# Sequence Changes in a Minibinder for an Archaeal Single-Stranded DNA-Binding Protein

## Target and site

The target was the single-stranded DNA-binding protein of *Methanobrevibacter* sp., a member of a family that coats and protects exposed DNA strands. The sequence may be one domain of it.

Target sequence: MANINQVVLEGNLVKAAELSRWNDGTPYCRFTLANNESYKDKDGNWIDIPSFIDCVCKGAYAESMHKHLLKGRHITITGRIKQSRWTDEAGNKRSAIVIKVNEISLSPGSFQKEGQGLQQNQNQTPAQNQYQNNEPEYDAEADYVDSDIPF

The binder was a 77-residue helical minibinder.

Starting design: DRFFRRMYRLLRRFGLRKLLRKFRKYYREYRRNGRSARALRALMDIFFELLIYLILNDEDDAMDADDDDDFFRRFNQ

Backbone model:
């Protein structure tokens, strides 16, 4: 049963987004947004607390948007939270959370952003890449006595 | 070790040839030079590129715990 996973986040790029490609030519883009929250402390002073949120995006959309994703640029994104988990080389369990970006809306001035009215190309049927779940059945057997270390 | 074997297997499985070539280079350096910090840093950079690939292709759990090992010999690397 799937649950809702949807994020809308506004912020400024910490530095210019990085564009790269995999072997098959697929481009992908990586950037970090600084998202600020403000609250009033006990003394009545406003305090800004930034969070730095890692974002990734792939495909032709990422490539076309990359040129606009400059240091300091103010944007709003939509996407999904994705978590990766692994055991690192020292045996410790690790995890990371990143936003897989679906849409990017460029500020400033933005209130054509209201403008969802104009750019209603929201025919985002989300990519329902069917998860053809192909659970990889790993046939490597644990015969690791080849070396003196556990590896 | 298990972490690097899993990286290697996934780099091969997903055809990430550029990263795999870098992995082989730095893994040899890492093993030869007593777990050099420079080689480890390069291997970790490759790992984070692999994670981005996994996230963007909906394979986020591929590095999670599993129970198989020992892929290196089978792939001649």
């Amino acid at each position: 049963m799937a649950n809702i996973n949807q994020v809308v986040l506004e912020g400024n790029l910490v530095k210019a987004a990085e564009l790269s490609r995999w072997n098959d030519g697929t481009p992908y883009c990586r950037f970090t947004l600084a998202n600020n929250e403000s609250y009033k402390d006990k003394d009545g002073n406003w305090i800004d607390i930034p969070s730095f949120i890692d974002c990734v995006c792939k495909g032709a959309y990422a490539e076309s948007m990359h040129k606009h994703l400059l240091k300091g640029r103010h944007i709003t994104i939509t996407g999904r939270i994705k978590q990766s988990r692994w055991t690192d080389e020292a045996g410790n369990k690790r995890s990371a959370i990143v936003i897989k970006v679906n849409e990017i809306s460029l500020s400033p001035g933005s209130f054509q952003k209201e403008g969802q009215g104009l750019q209603q190309n929201q025919n985002q049927t989300p990519a329902q890449n069917q998860y053809q779940n192909n659970e990889p059945e790993y046939d490597a057997e644990a015969d690791y006595v080849d070396s003196d270390i556990p590896f | 070790d298990r972490f690097f074997r899993r990286m290697y297997r996934l780099l091969r499985r997903f055809g990430l040839r550029k990263l795999l070539r870098k992995f082989r280079k730095y893994y040899r350096e890492y093993r030869r030079n007593g777990r050099s910090a420079r080689a480890l840093r390069a291997l970790m950079d490759i790992f984070f590129e692999l994670l981005i690939y996994l996230i963007l292709n909906d394979e986020d759990d591929a590095m999670d715990a599993d129970d198989d090992d020992d892929f290196f010999r089978r792939f001649n690397q």

No laboratory measurements were made; the structures and the binding effects described here are all computational predictions.

The target site was built mostly from strands. It offered aromatic residues (W22, Y28, W86), small or greasy ones (V56, C57, A96, V98) and basic ones (R30, K58, K82, R85, K100). Acidic D88 and E89 lay nearby, as did a loop containing I149, P150 and F151. In the starting design, binder helix 3 and the loop after it supplied most of the contacts, with helix 1 resting near W86 and E89. This design was the first parent.

## R5A, F47M, I55G and D58S

Four mutations were combined. Binder F47 had rested against target W86, I55 against K82 and V98, and D58 had formed salt bridges with K82 and K100; R5 had no lasting target contact. By the model, the variant was far less likely to bind, and the parent was kept. The binder could not be placed reliably, so its new contacts are unknown. Loss of greasy surface at I55 and of negative charge at D58 may have contributed.

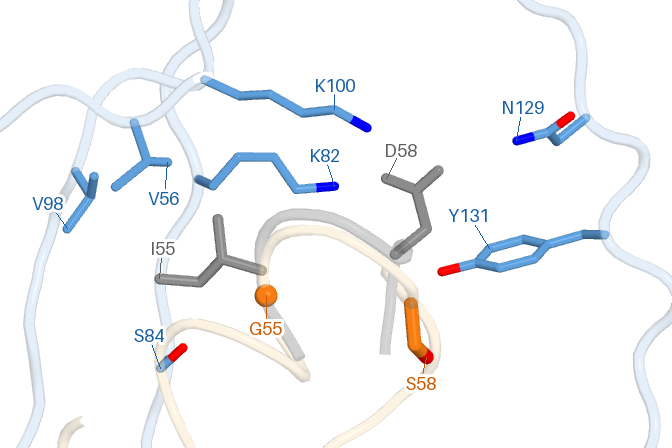
Close-up of I55G and D58S near target K82, V98 and K100, with the old side chains gray, the new ones orange and the target's residues blue. The close-ups each come from a single predicted structure, whose polar contacts are dashed; only those that persist from model to model count as bonds in the text.

## D1Y, F3Y, R5W and R9E

All four mutations lay at the binder's N-terminal end. F3 had covered target W86, D88 and E89, while D1 only grazed E89; R5 and R9 touched nothing lasting. The variant was expected to reduce affinity severely, and the parent stayed. Y3 kept all three of the old contacts, Y1 made none, and W5 and E9 remained free of the target as the pose shifted. These contacts do not explain so large a loss.

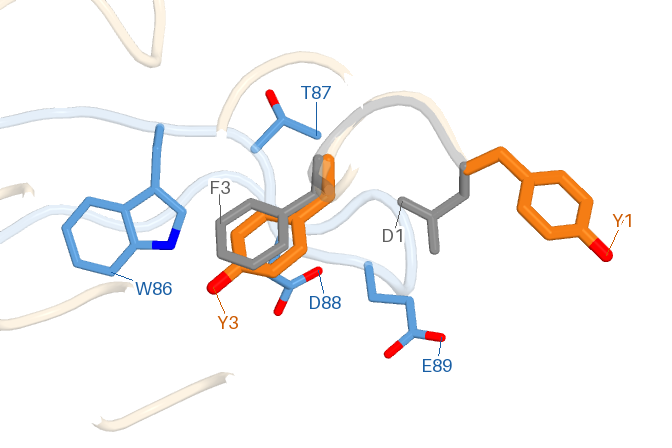
Close-up of F3Y and D1Y beside target W86, D88 and E89, with the old binder laid onto the new pose.

## M63L and D64M

Both mutations fell in the loop after helix 3. M63 had lain against target W86, and D64 had held R85 through a salt bridge and a hydrogen bond between the two backbones. The variant was more likely to bind, by the model, and became the new parent with L63 and M64. L63 now made only slight contact with R85, while M64 lay against that residue without a salt bridge. Methionine can cover the carbon-rich part of an arginine, but the contacts alone do not account for the gain.

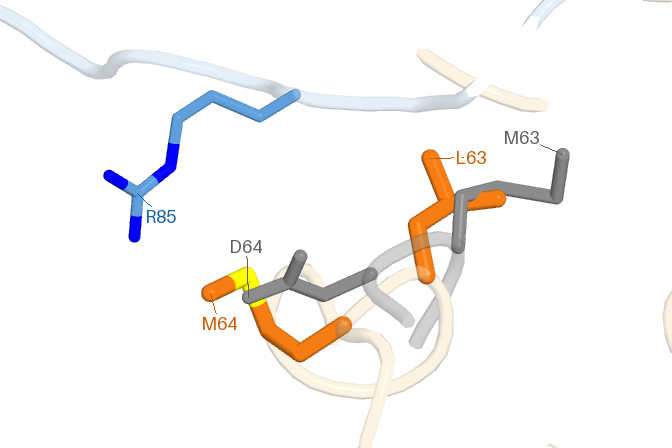
Close-up of M63L and D64M near target R85, with the old binder laid onto the new pose.

## D1S, K25L, F47L and L63D

Here F47 again sat against target W86 and L63 lightly met R85, whereas D1 and K25 had no lasting contact. The model rated this variant far less likely to bind, and the parent was unchanged. No reliable placement emerged, so the replacements' contacts cannot be described. Leucine is greasy but lacks phenylalanine's aromatic ring, which may have weakened the match to W86.

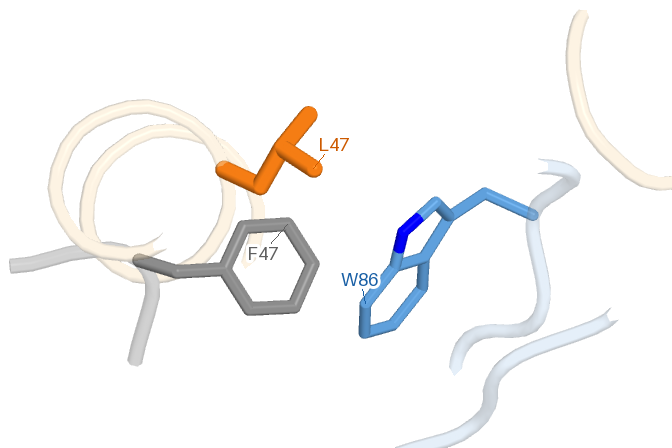
Close-up of F47L facing target W86.

## D1S, L40R, F48W and R73D

D1S appeared again, now with three other mutations. In the parent, L40 rested against target E89 and F48 slightly touched W86; D1 and R73 made no lasting contact. This combination was expected to enhance affinity, and all four mutations were carried into the new parent. S1 formed a hydrogen bond to E89, R40 moved onto F151 and W48 onto A96, while D73 stayed clear of the target. Removing a negative charge close to acidic E89 may have helped, although the four effects were not separated.

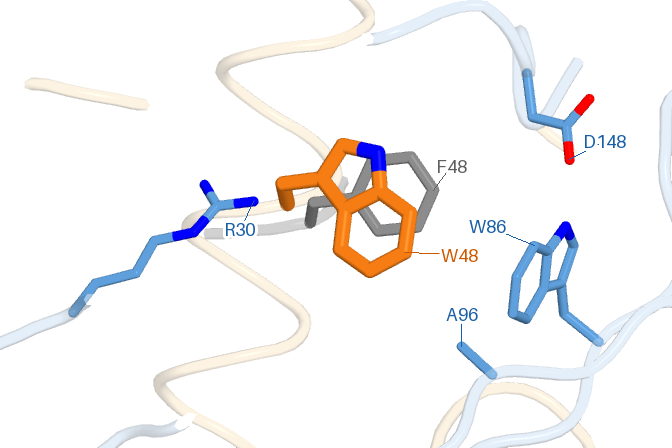
Close-up of F48W with target R30, W86, A96 and D148.

## D45R and D60P

D60 had formed a salt bridge with target K82, and D45 had no lasting contact. The variant was less likely to bind, by the model, and was not adopted. P60 made a backbone hydrogen bond to S84, and R45 brushed S147. Elsewhere, binder L16 met W22, E49 paired with R30 and I55 reached S84. These additions did not compensate, perhaps because uncharged proline could not replace aspartate's attraction to K82.

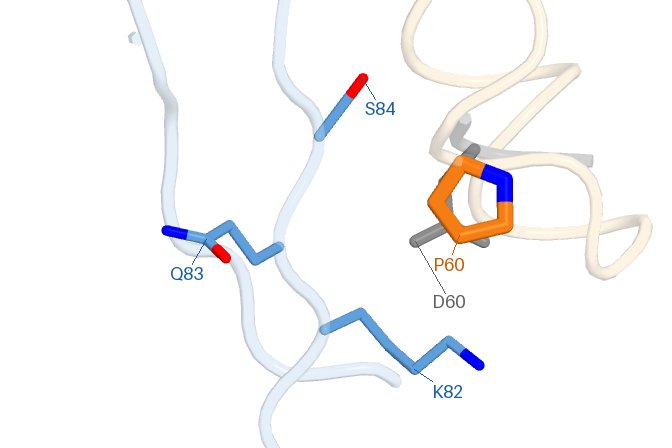
Close-up of D60P near target K82, Q83 and S84.

## F4E and G15A

F4 had lain against target E89 and F151, while G15 contributed a backbone hydrogen bond to N23. With both residues changed, affinity was expected to fall sharply, and the parent remained. A15 preserved the hydrogen bond, but E4 had no lasting contact; W48 gained one with R30. A likely reason is that glutamate brought negative charge towards acidic E89 and gave up the greasy surface that had met F151.

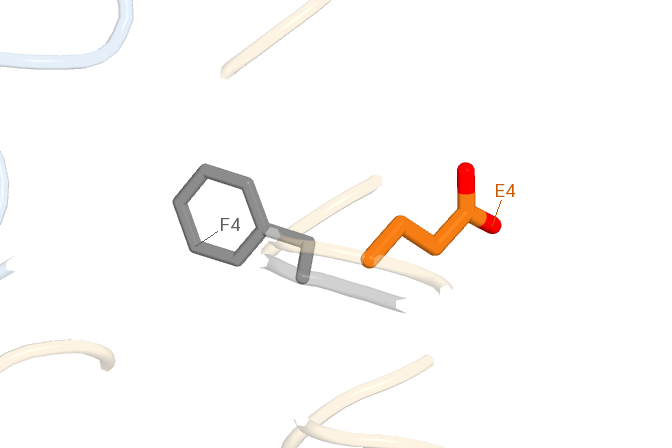
Close-up of F4E, with the old binder laid onto the new pose and no target residue drawn.

## Y53W and L56N

Y53 had rested against target W22. L56 had covered W22, V56, C57, K58 and K100, and its backbone had hydrogen-bonded to K58. The model judged the variant far less likely to bind, and the parent was retained. W53 still met W22, and N56 kept the backbone bond but lost C57 and K100. I55 gained K100 and W48 gained W86, while L51 lost S84, N57 its hydrogen bond to K58 and D58 its salt bridge with K82. Polar asparagine probably suited the greasy part of this surface less well than leucine.

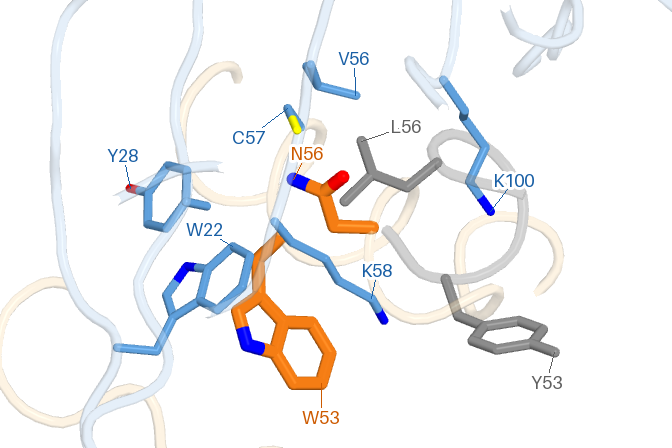
Close-up of L56N and Y53W around target W22, V56, C57, K58 and K100.

## F47I and E49R

F47 had contacted target W86 and P150. E49 had hydrogen-bonded to Y28 despite sitting near E18, which carries the same charge. A steep loss of affinity was expected for the pair, and neither mutation was kept. I47 lost its contacts, whereas R49 formed a salt bridge with E18 and hydrogen bonds to S20 and Y28. W48 reached R30 and V98, I52 reached W22, and L56 lost W22. The favorable charge pair at E18 evidently did not offset the other changes, among them the loss of an aromatic side chain beside W86.

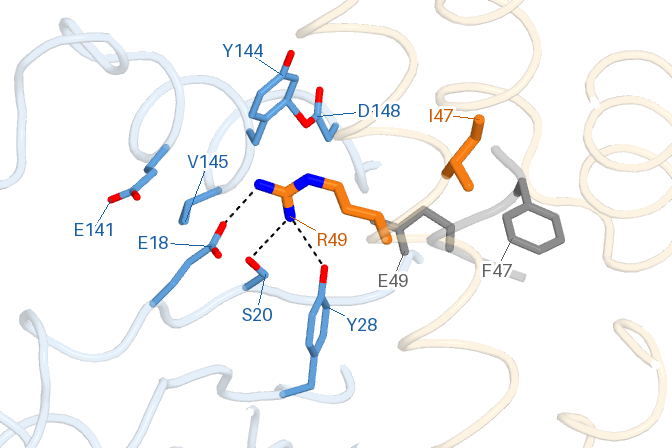
Close-up of E49R and F47I with target E18, S20 and Y28.

## L16P, L51M, I55Q and M64F

In the parent, L16 lightly touched target W22 and N23, L51 lay against S84, I55 against K82 and V98, and M64 against R85. With all four replaced, the variant was far less likely to bind, by the model, and the parent stood. It had no dependable pose from which to read new contacts. Polar glutamine may have been a poor substitute for isoleucine beside V98, but the other mutations could equally have mattered.

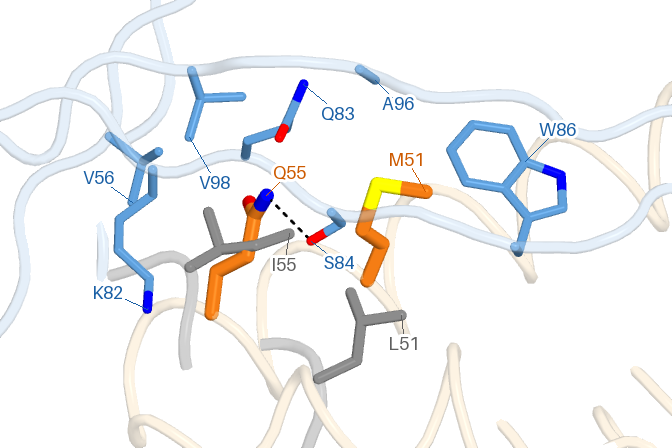
Close-up of I55Q and L51M near target K82, S84 and V98.

## Y30I, R41K, L56F and D60F

Y30 had rested against target F151, L56 had covered its strand residues with a backbone hydrogen bond to K58, and D60 had paired with K82. R41 had no lasting contact. Affinity was expected to drop severely, so the parent was left as it was. I30 lost F151, K41 stayed free and F60 merely skimmed K82. F56 kept its side-chain contacts but lost the backbone bond, and N57 also lost its hydrogen bond to K58. Replacing charged D60 with neutral phenylalanine probably weakened the attraction to K82.

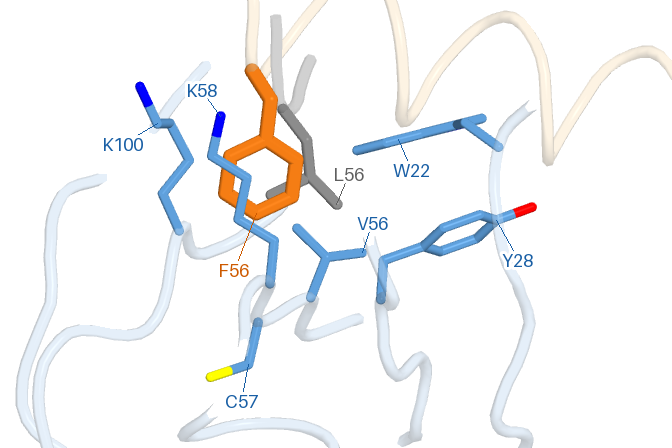
Close-up of L56F against target W22, Y28, V56, C57, K58 and K100.

## L51F and I52V

L51 had contacted target S84, and I52 had rested against Y28, R30 and V56. Together the mutations made binding less likely, by the model, and the parent was kept. Yet F51 met S84, W86, A96 and V98, W48 gained W86, and D60 added a backbone hydrogen bond to S84. V52 lost only R30. Valine is smaller than isoleucine, but the contacts mostly increased and do not explain the decline.

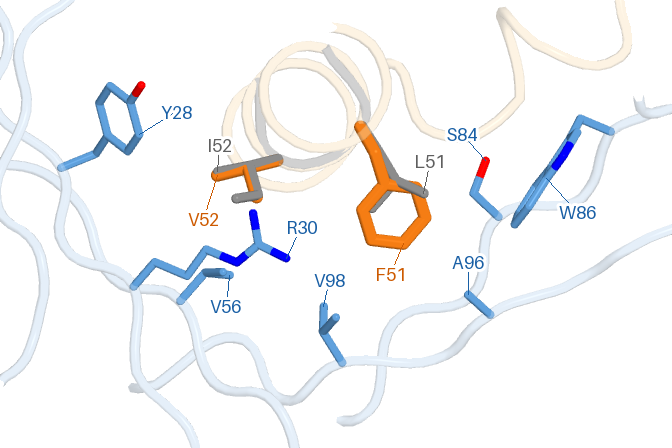
Close-up of L51F and I52V with target Y28, V56, S84, W86, A96 and V98.

## Y30L and D58T

Y30 had covered target F151, and D58 had bridged K82 and K100. The double variant was expected to reduce affinity, and the parent did not change. Neither L30 nor T58 retained a lasting contact. Binder E59 formed a salt bridge with K82, but D60 lost its own. Neutral threonine could not replace aspartate's charge attraction to the two lysines, which may account for part of the loss.

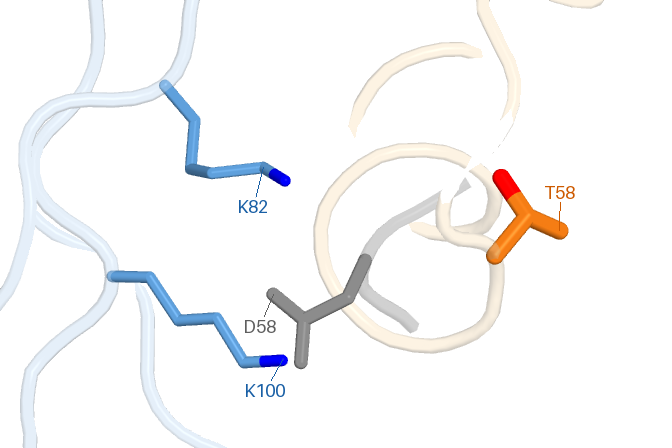
Close-up of D58T beside target K82 and K100.

## Y53M, N57L, D58W and R74W

Y53 and N57 had both met target W22, with N57 also hydrogen-bonded to K58; D58 had paired with K82 and K100, and R74 had no lasting contact. The model placed this variant far below the parent in likelihood of binding, and it was set aside. M53 kept W22, L57 touched nothing lasting, W58 lay against K82 and W74 grazed R85 and W86. E59 paired with R80 and K100, but D60 lost K82, and L56 lost C57 and its backbone bond to K58. Losing the charge at D58 and the polar group at N57 probably suited the lysines poorly.

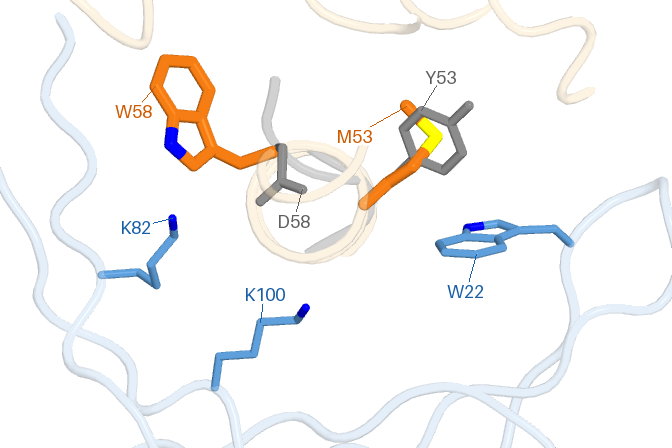
Close-up of D58W and Y53M with target W22, K82 and K100.

## S1D and F47M

S1 had hydrogen-bonded to target E89, and F47 had rested against W86 and P150. With S1D restoring the original aspartate, the variant was less likely to bind, by the model, and the parent held. D1 lay close to E89, M47 kept W86 but lost P150, and E49 gained a salt bridge with R30. Like charges at D1 and E89 may have been unfavorable, though F47M could also have contributed.

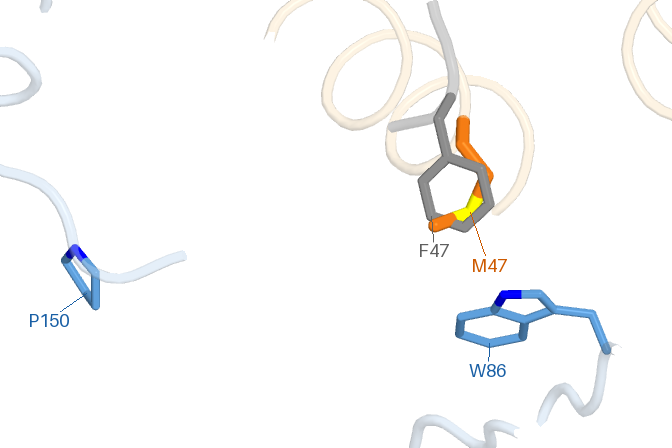
Close-up of F47M near target W86 and P150.

## Y53R and D67T

Y53 had rested against target W22, while D67 had no lasting contact. A large loss of affinity was expected from this pair, and the parent was retained. R53 still lay against W22 and T67 remained free. The contact pattern therefore offers no clear explanation; arginine's charge and lack of an aromatic ring may have made it a poorer partner for W22.

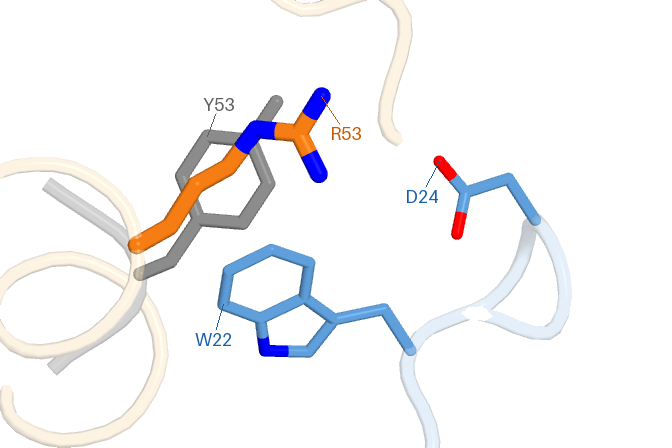
Close-up of Y53R beside target W22 and D24.

## F3I and L63Q

F3 had covered target W86, D88, E89, P150 and F151, and L63 had slightly touched R85 and W86. The variant was expected to reduce affinity and did not replace the parent. I3 kept W86, E89 and F151, while Q63 made no lasting contact. R40 gained a salt bridge with D146 and contact with I149, and W48 gained W86, but D60 lost K82 and M64 lost R85. Isoleucine's smaller, non-aromatic side chain probably covered this patch less fully.

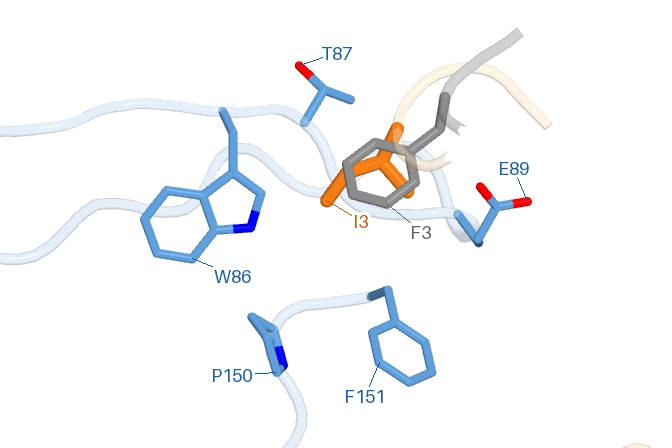
Close-up of F3I near target W86, E89, P150 and F151, with the old binder laid onto the new pose.

## F4W and R40M

F4 had contacted target E89 and F151, and R40 had also rested against F151. The model found the variant about as likely to bind as the parent, so neither mutation was adopted. W4 kept both contacts and added a hydrogen bond to E89. M40 lost F151, but binder R5, Y8 and F23 now reached it. Tryptophan's aromatic surface and polar group plausibly suited this mixed patch.

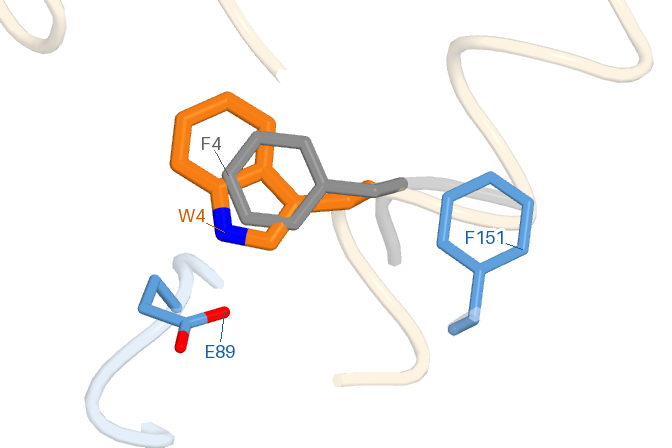
Close-up of F4W with target E89 and F151, with the old binder laid onto the new pose.

## F4Y, L56F, L63F and R74E

F4 had met target E89 and F151, L56 had covered W22, V56, C57, K58 and K100 with a backbone hydrogen bond to K58, and L63 had grazed R85 and W86; R74 was free of the target. Binding was far less likely for this variant, by the model, and the parent remained in place. Y4 hydrogen-bonded to E89 but lost F151, F63 settled against W86 and E74 stayed free. F56 kept its side-chain contacts without the backbone bond, and N57 lost its bond to K58. W48 gained F151 and I52 gained W22. The bulkier ring at position 56 may have disturbed the bonding around K58.

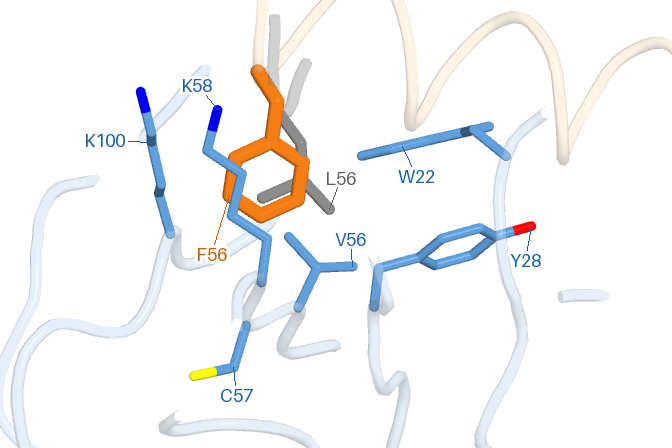
Close-up of L56F around target W22, Y28, V56, C57, K58 and K100.

## Final design

The best predicted design was the parent that combined M63L and D64M with D1S, L40R, F48W and R73D. It was predicted to bind better than the starting design.

Final design: SRFFRRMYRLLRRFGLRKLLRKFRKYYREYRRNGRSARARRALMDIFWELLIYLILNDEDDALMADDDDDFFDRFNQ

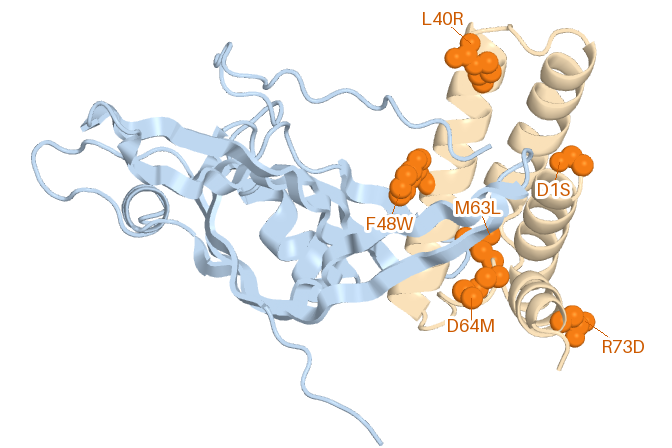
The whole final complex, with the target pale blue, the binder pale orange and the side chains that differ from the starting design shown as orange spheres.

## What this target wants from a binder

Every variant combined at least two mutations, so these lessons are what the predictions favor, not proven single-residue effects.

On helix 1, the predictions favor aromatic F3 over tyrosine or isoleucine against W86 and the nearby loop. At position 4, phenylalanine or tryptophan is favored near E89 and F151; glutamate and tyrosine appeared only in much weaker combinations. Serine at position 1 looks preferable to aspartate beside E89, although it also occurred in one failed combination.

Helix 3 carries the center of the interface. F47 is favored against W86 over methionine, leucine or isoleucine, and Y53 against W22 over tryptophan, arginine or methionine. L56 suits the strand surface better than asparagine or phenylalanine, and its neighbor N57 is worth keeping for its bond to K58. Greasy I55 is preferred over glycine or glutamine.

In the following loop, aspartates at 58 and 60 match basic K82 and K100. Neutral replacements at either position accompanied weaker predictions every time. L63 and M64 were favored as a pair near R85, but their separate effects are unknown.

The main things to avoid are added negative charge near E89, lost negative charge near K82 and K100, and polar side chains in place of L56 or I55. Extra contacts alone are not a reliable guide: several variants gained them and were still predicted to bind less well.